# Interface mutations in a nanobody against phosphoribosyl-ATP pyrophosphatase

The starting design is a 113-residue nanobody modelled against a largely helical patch of phosphoribosyl-ATP pyrophosphatase from Eubacteriales. All structures and binding effects described here are computed, not measured.

Target sequence: MNQNNVIKDLYEIIEDRKINPGENSYTSYLFEKGLDKILKKVGEECSEVIIGSKNNNKNEIIYEISDLIYHILVLMVEQNIKLEDIEKELSKRREKTGNKKPERIGVDKNS

Starting nanobody: DVQLVESGGGLVQPGGSLRLSCAASESSVDLNYVAWYRQGPGEQRELVAVIFSYGTLKYADSVKGRFTISRDNAKNMVYLLMSNLRPEDTAVYYCNRHKNEPWGQGTQVTVSS

Here is the predicted structure of the unmutated complex.
């Protein structure tokens, strides 16, 4: 199977945790707590990606990026954002390849 | 919040078939993932079938092999095709995207000779 199947499978697992909450499910807990909790986790995992990158450890970077992606998927399910919505936006940016302009949504934190 | 509207219920004989429909009350709402639930007399609402955003389907054991959930993206509709119906399938059927969202009025299915 290709990587698109893995991401779609994970997206649907996350949907299942929202629709059919599990007693011991971390993801179900996130949906129970709501958007602010999910956003906090996204911020935390973003910080871990930064730290892992400063540590120059490839395995740590892979782990933290994967964890960030997971929580972004949770956010997307919470907000009813489909993978195709993201692909559409990125396709627009690909048409501007060769342009060195900053992306509209920066990853830098203030301060 | 947007309610989902159920339709297609009715009286049917044992062994018969019926197709339920689920639509959003507003056309701007996409039905990417939808679950069907049912509630029999004096019972709690139970999950029957789910269609997920990318096509995975799940069914309660009690309906597996007899019910089929499907989605028509062009019509923004979700269907529950019920075959080989039994008296114990008698219930009010609801569709919803999340069990904490507002429930519609449901559609009554009665399986009786």
């Amino acid at each position: 199977m290709n990587q698109n199947n893995v991401i779609k499978d994970l997206y649907e697992i996350i949907e299942d945790r929202k629709i059919n909450p599990g007693e011991n499910s971390y993801t179900s807990y996130l949906f129970e707590k709501g958007l602010d909790k999910i956003l906090k986790k996204v911020g935390e995992e973003c910080s871990e990606v930064i730290i892992g990158s400063k540590n120059n450890n490839k395995n740590e970077i892979i782990y933290e990026i994967s964890d960030l992606i997971y929580h972004i998927l949770v956010l997307m399910v919470e907000q009813n954002i489909k993978l195709e919505d993201i692909e559409k936006e990125l396709s627009k940016r690909r048409e501007k390849t060769g342009n060195k302009k900053p992306e509209r949504i920066g990853v830098d934190k203030n301060s | 919040d947007v309610q989902l509207v159920e339709s297609g219920g009715g009286l049917v004989q044992p062994g018969g078939s019926l197709r339920l429909s689920c639509a959003a009350s507003e056309s701007s709402v996409d039905l990417n993932y939808v679950a069907w639930y049912r509630q029999g007399p004096g019972e709690q609402r139970e999950l029957v079938a789910v269609i997920f955003s990318y096509g995975t389907l799940k069914y309660a054991d009690s309906v597996k092999g007899r019910f089929t959930i499907s989605r028509d993206n062009a019509k923004n509709m979700v269907y529950l095709l019920m075959s080989n119906l039994r008296p114990e399938d008698t219930a009010v059927y609801y569709c919803n995207r999340h069990k904490n969202e507002p429930w519609g009025q449901g559609t009554q299915v009665t399986v009786s000779s």

Numbering is sequential along each chain and follows no antibody scheme. The binder's CDR2 lies across target E12, E15 and D16, with binder Y54 reaching target L83 and E84. CDR1 meets target E15, K18, I19 and K82, while CDR3 touches target K18 and P21. Each trial mutates the parent sequence, meaning the best binder so far.

## 1. N32L/Y33D/G55E

Binder N32 rests on target K82, Y33 contacts target E15, K18 and I19, and the G55 backbone hydrogen-bonds to target E12. When N32L/Y33D/G55E is introduced, predicted binding is greatly weakened. No reliable pose emerges, possibly because two new carboxylates face an acidic helix.

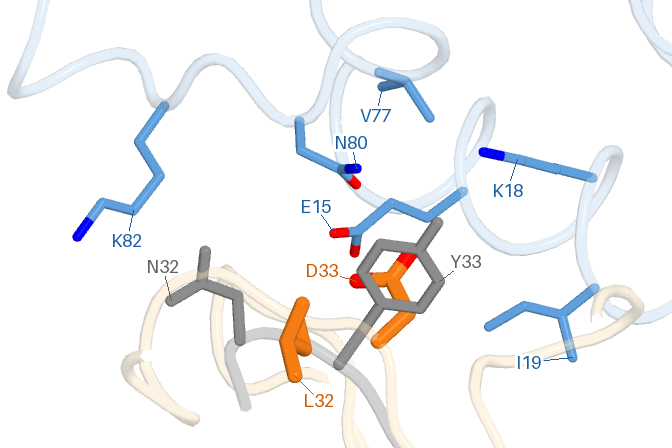
Y33D and N32L overlaid on the parent pose, with old side chains gray, new ones orange and target residues, including E15, K18 and K82, blue. The close-ups each come from a single predicted structure, whose polar contacts are dashed; the text counts only contacts that most of the models share.

## 2. D30F/Y33F/G55M

Binder D30 grazes target K82, Y33 hydrogen-bonds to target K18, and G55 to target E12. With the parent sequence as the baseline, D30F/Y33F/G55M lowers predicted affinity. The variant cannot be placed with confidence, and no single mutation can be blamed.

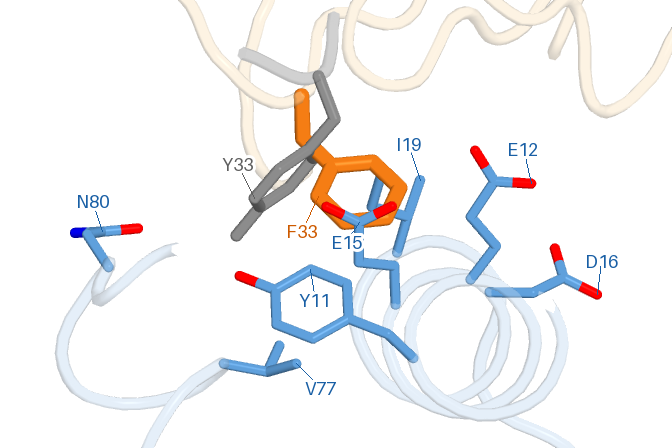
Y33F overlaid on the parent pose near target E15 and I19.

## 3. S53H

Binder S53 touches target Y11 and hydrogen-bonds to target E15 through both backbone and side chain. Against the parent sequence, the S53H variant loses on predicted affinity. Its pose is uncertain, but a bulky ring probably cannot reproduce the small hydroxyl's fit against the glutamate.

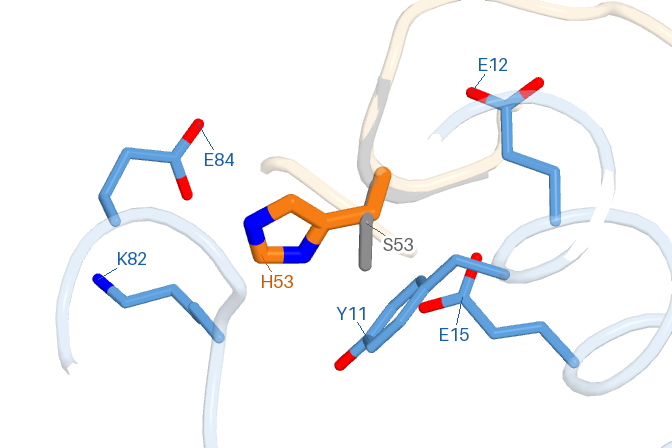
S53H beside target Y11, E12 and E15.

## 4. N32D

Binder N32 sets a neutral amide against target K82. N32D is predicted to favor complex formation and is carried forward. D32 forms a salt bridge with the lysine, so the gain plausibly comes from adding a complementary charge without adding bulk. Nearby, binder Y33 shifts its hydrogen bond from target K18 to the E15 backbone, and binder V50 meets target I19.

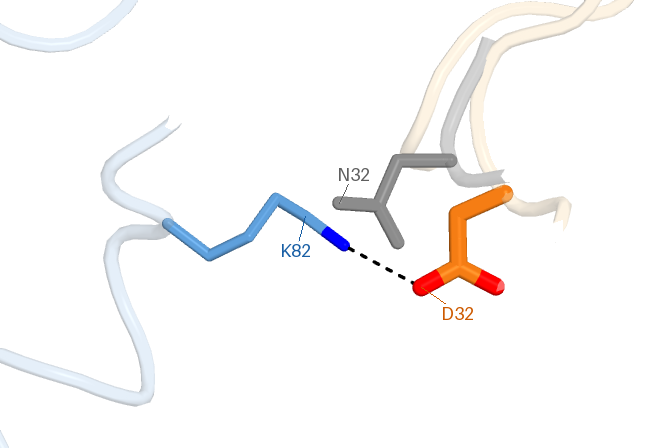
N32D beside target K82.

## 5. F52M/Y54F

Binder F52 covers target E12, E15, D16 and I19, while Y54 hydrogen-bonds to target E12, L83 and E84. With F52M/Y54F in the parent sequence, modelled binding is much weaker. There is no dependable pose to show whether the lost ring at 52 or the lost hydroxyl at 54 matters more.

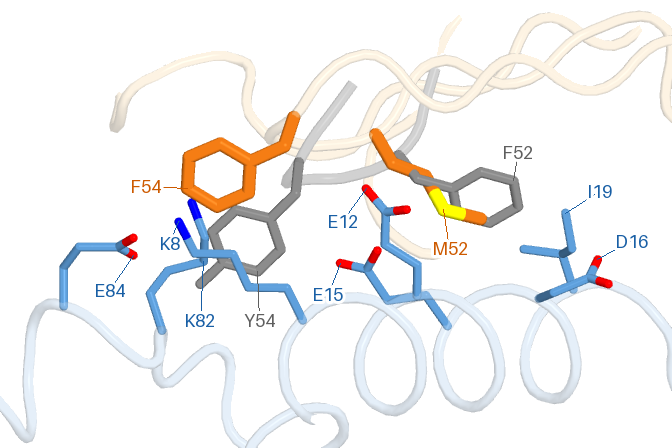
Y54F and F52M overlaid on the parent pose near target E12, D16 and E84.

## 6. S53N/Y54S/G55F

Binder S53 hydrogen-bonds to target E15, and the Y54 and G55 backbones to target E12. Relative to the parent sequence, S53N/Y54S/G55F sharply lowers computed affinity. The complex is poorly defined, perhaps because redistributing bulk distorts this turn.

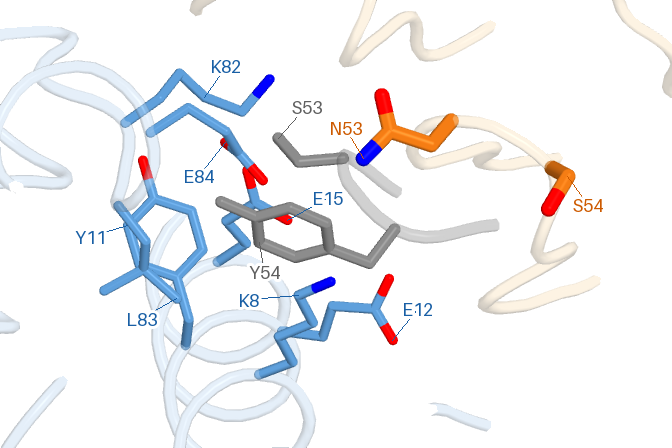
Y54S and S53N overlaid on the parent pose near target Y11, E12 and E15.

## 7. Y33K/S53Q/Y54F

Binder Y33 lies against target E15 and I19, S53 bonds to target E15, and Y54 reaches target L83 and E84. The Y33K/S53Q/Y54F variant loses heavily to the parent sequence on predicted affinity. No clear pose results, though glutamine may be too long for the serine's site.

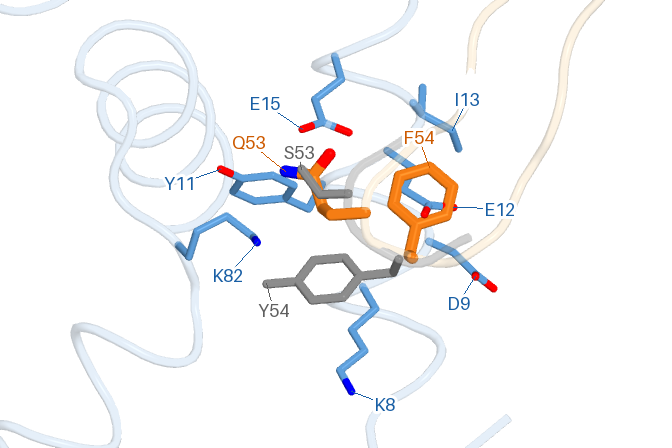
Y54F and S53Q overlaid on the parent pose near target Y11, E12 and E15.

## 8. Y33L/K99Y

Binder Y33 contacts target I19 and bonds to the E15 backbone, while binder K99 now touches target N80. Y33L/K99Y is expected to favor complex formation, and both mutations join N32D in the parent sequence.

L33 still touches target E15 and I19 without the hydrogen bond. Y99 lies against target I19 and P21 and makes a backbone-to-backbone hydrogen bond with target K18. Binder A35 and Y37 also gain contact with target I19, and binder L47 with target N20. Better enclosure of the nonpolar isoleucine may explain the gain, although neither mutation is tested alone.

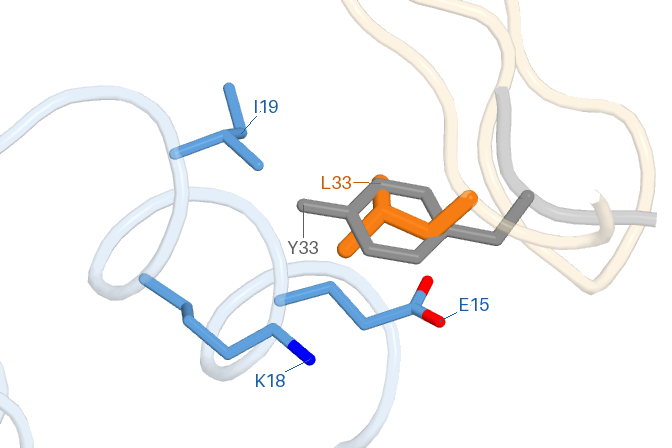
Y33L beside target E15, K18 and I19.

## 9. D32N/H98N/E101G

Binder D32 forms the salt bridge with target K82, H98 leans on target K18, and E101 has no stable target contact. When D32N/H98N/E101G is introduced, predicted binding improves, and this variant becomes the parent sequence.

The restored N32 still touches target K82 and hydrogen-bonds to target N80, as does the binder's D30 backbone. N98 stays against target K18, and G101 makes no lasting contact. The new hydrogen bonds may offset the lost salt bridge, but the contributions cannot be separated.

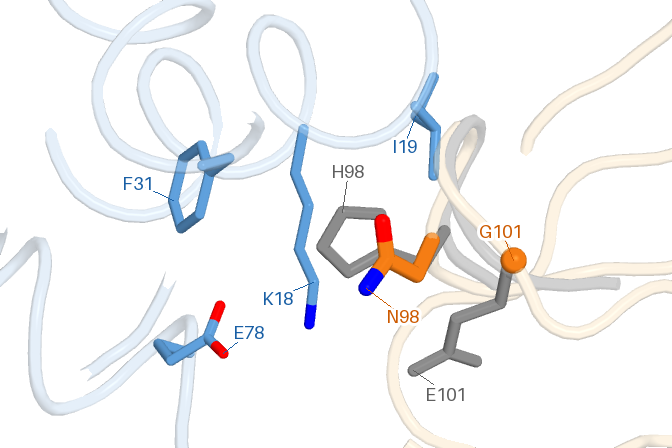
H98N and E101G with target K18, I19, F31 and E78.

## 10. Y54M

Binder Y54 spans target K8, Y11, E12, K82, L83 and E84. With the parent sequence as the baseline, Y54M keeps predicted affinity about level and is not retained. M54 touches only target K8, and binder G55 loses its bond to target E12. New packing of binder L33 on target K18 and binder T56 on target E12 may compensate, or the tyrosine may contribute less than its contacts suggest.

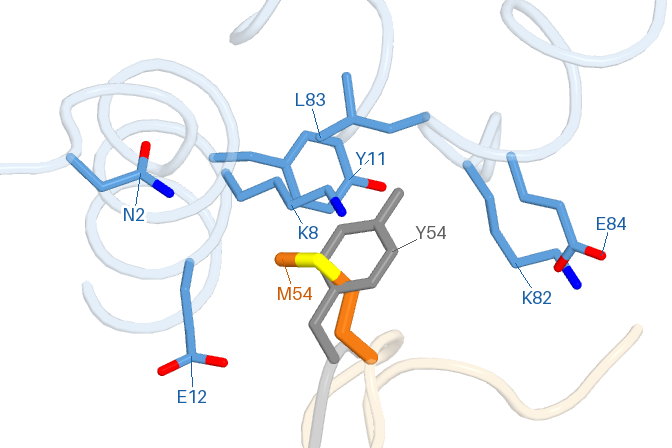
Y54M with target K8, Y11, E12 and E84.

## 11. G55L

Binder G55 offers its backbone to target E12. Against the parent sequence, the G55L variant loses by a wide margin on predicted affinity, and its placement is unresolved. Since Y54M sheds that backbone bond at little apparent cost, the likelier cause is crowding or a turn geometry that needs glycine.

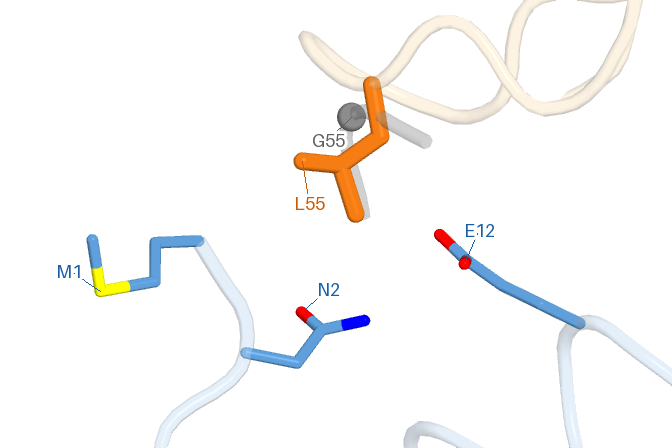
G55L overlaid on the parent pose near target M1, N2 and E12.

## 12. Y54I/Y99L

Binder Y54 bridges target E12 and E84, while Y99 covers target I19 and P21. Y54I/Y99L is predicted to strongly disfavor complex formation. I54 keeps only target K8 and E12, whereas L99 retains the tyrosine's partners. The losses resemble those tolerated with Y54M, so the contacts do not explain the drop.

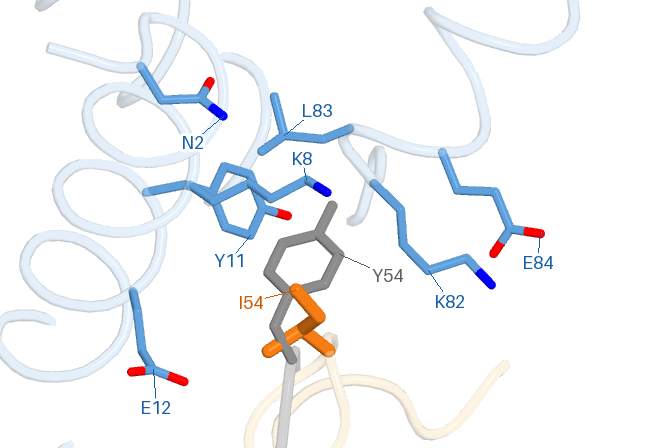
Y54I with target K8, E12 and E84.

## 13. G55E/Y99M

Binder G55 bonds to target E12, and Y99 contacts target K18, I19 and P21. When G55E/Y99M enters the parent sequence, computed binding is far weaker. No trustworthy pose is found. Losing glycine could suffice, as G55L suggests, and glutamate may also repel target E12.

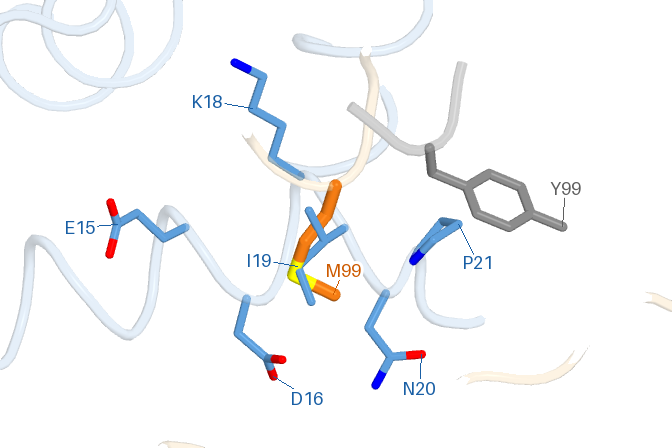
Y99M overlaid on the parent pose near target K18, I19 and P21.

## 14. F52Y/S53I

Binder F52 lies across target E12, E15 and D16, and the S53 hydroxyl bonds to target E15. Compared with the parent sequence, F52Y/S53I greatly lowers predicted affinity. Y52 gains a hydrogen bond to target D16 but leaves E12. I53 loses the side-chain bond and touches target K82, while binder D30 and N32 lose their hold on target N80. The branched isoleucine may be displacing CDR1.

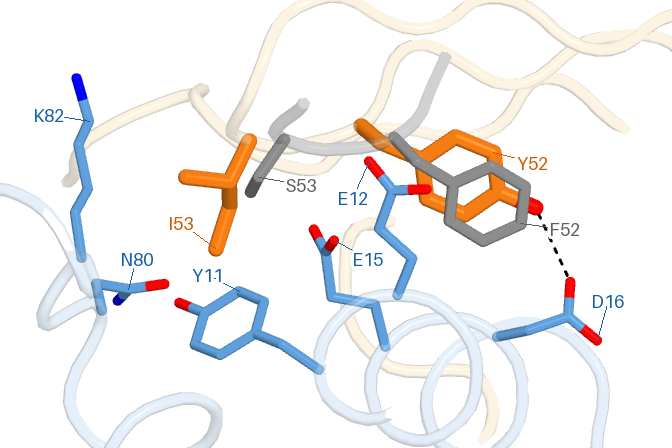
S53I and F52Y with target E15, D16, N80 and K82.

## 15. T56D/Y99W

Binder T56 hydrogen-bonds to target E12, and Y99 rests on target I19 and P21. The T56D/Y99W variant falls far behind the parent sequence on modelled affinity, with no settled pose. Aspartate may repel the glutamate, and tryptophan may be too large.

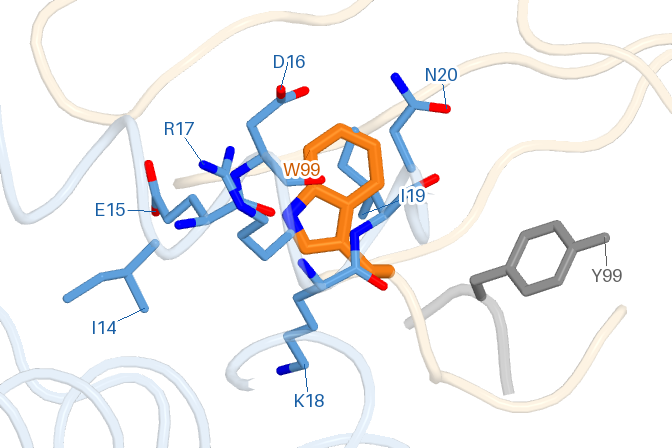
Y99W overlaid on the parent pose near target K18, I19 and N20.

## 16. A35V/F52V

Binder A35 touches target I19, and F52 covers target E12, E15 and D16. A35V/F52V is expected to disfavor complex formation severely. The binding geometry is uncertain, but valine could crowd the isoleucine from position 35 while covering too little helix from 52.

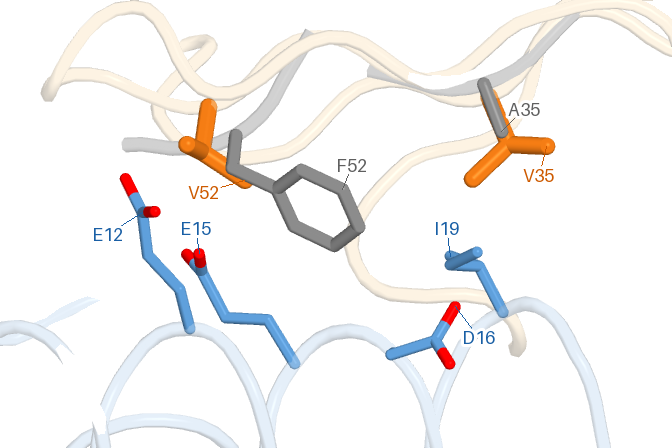
F52V and A35V overlaid on the parent pose near target E12, E15, D16 and I19.

## 17. D30P/Y54K/N96Q

The binder's D30 backbone bonds to target N80, Y54 has target K8 and K82 among its neighbors, and N96 brushes target I19. When D30P/Y54K/N96Q is introduced, predicted binding weakens drastically, leaving no convincing pose. Proline may strain CDR1, and lysine may be repelled by the target's lysines.

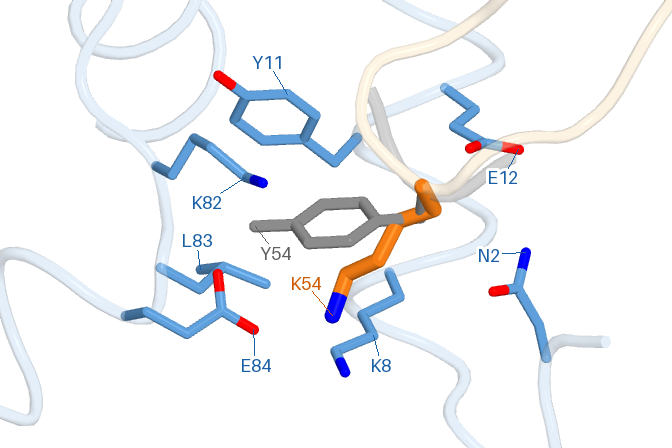
Y54K overlaid on the parent pose near target K8, K82 and E84.

## 18. V50A/G55L

Binder V50 contacts target I19, and G55 bonds to target E12. With the parent sequence as the baseline, V50A/G55L steeply lowers computed affinity. The variant cannot be positioned reliably. G55L behaves similarly alone, so the effect of trimming V50 is unknown.

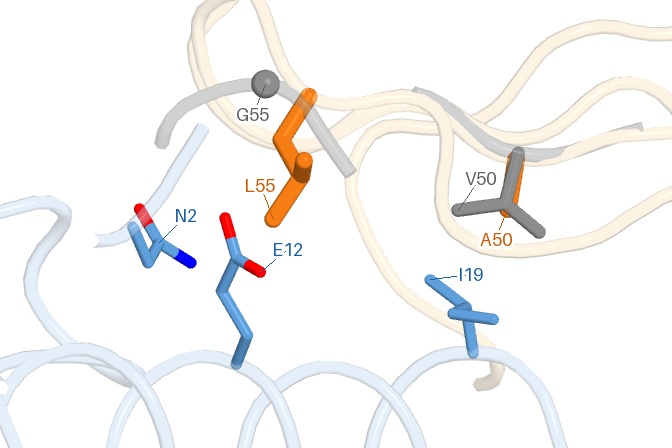
G55L and V50A overlaid on the parent pose near target N2, E12 and I19.

## The final design and what the target favors

The best design comes from trial 9. It carries Y33L/H98N/K99Y/E101G, with position 32 back to asparagine, and is predicted to bind far better than the start through a confidently modelled interface.

Final nanobody: DVQLVESGGGLVQPGGSLRLSCAASESSVDLNLVAWYRQGPGEQRELVAVIFSYGTLKYADSVKGRFTISRDNAKNMVYLLMSNLRPEDTAVYYCNRNYNGPWGQGTQVTVSS

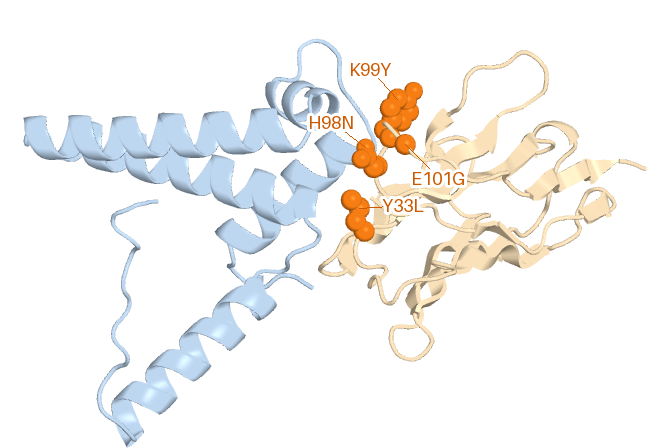
The final complex, with the target pale blue, the binder pale orange and side chains that differ from the start as orange spheres.

Along the acidic helix bearing target E12, E15 and D16, the predictions favor the original CDR2: phenylalanine at 52 for packing, a small hydroxyl at 53, glycine at 55, threonine at 56 and the unvaried K58 paired with target D16. Single mutations directly support S53 and G55, whereas the evidence for F52 and T56 comes from combinations. Binder position 54 accepts methionine as well as tyrosine.

Around target I19 and P21, the predictions favor nonpolar packing from binder L33, A35, L47, V50 and Y99, supported by hydrogen bonds to the target backbone. Near target N80 and K82, binder position 32 suits a short polar side chain, either aspartate or asparagine. The changes to avoid, on these predictions, are added bulk at binder 53 or 55 and, less certainly, replacing F52 or placing acids at 33, 55 or 56, opposite the target's glutamates.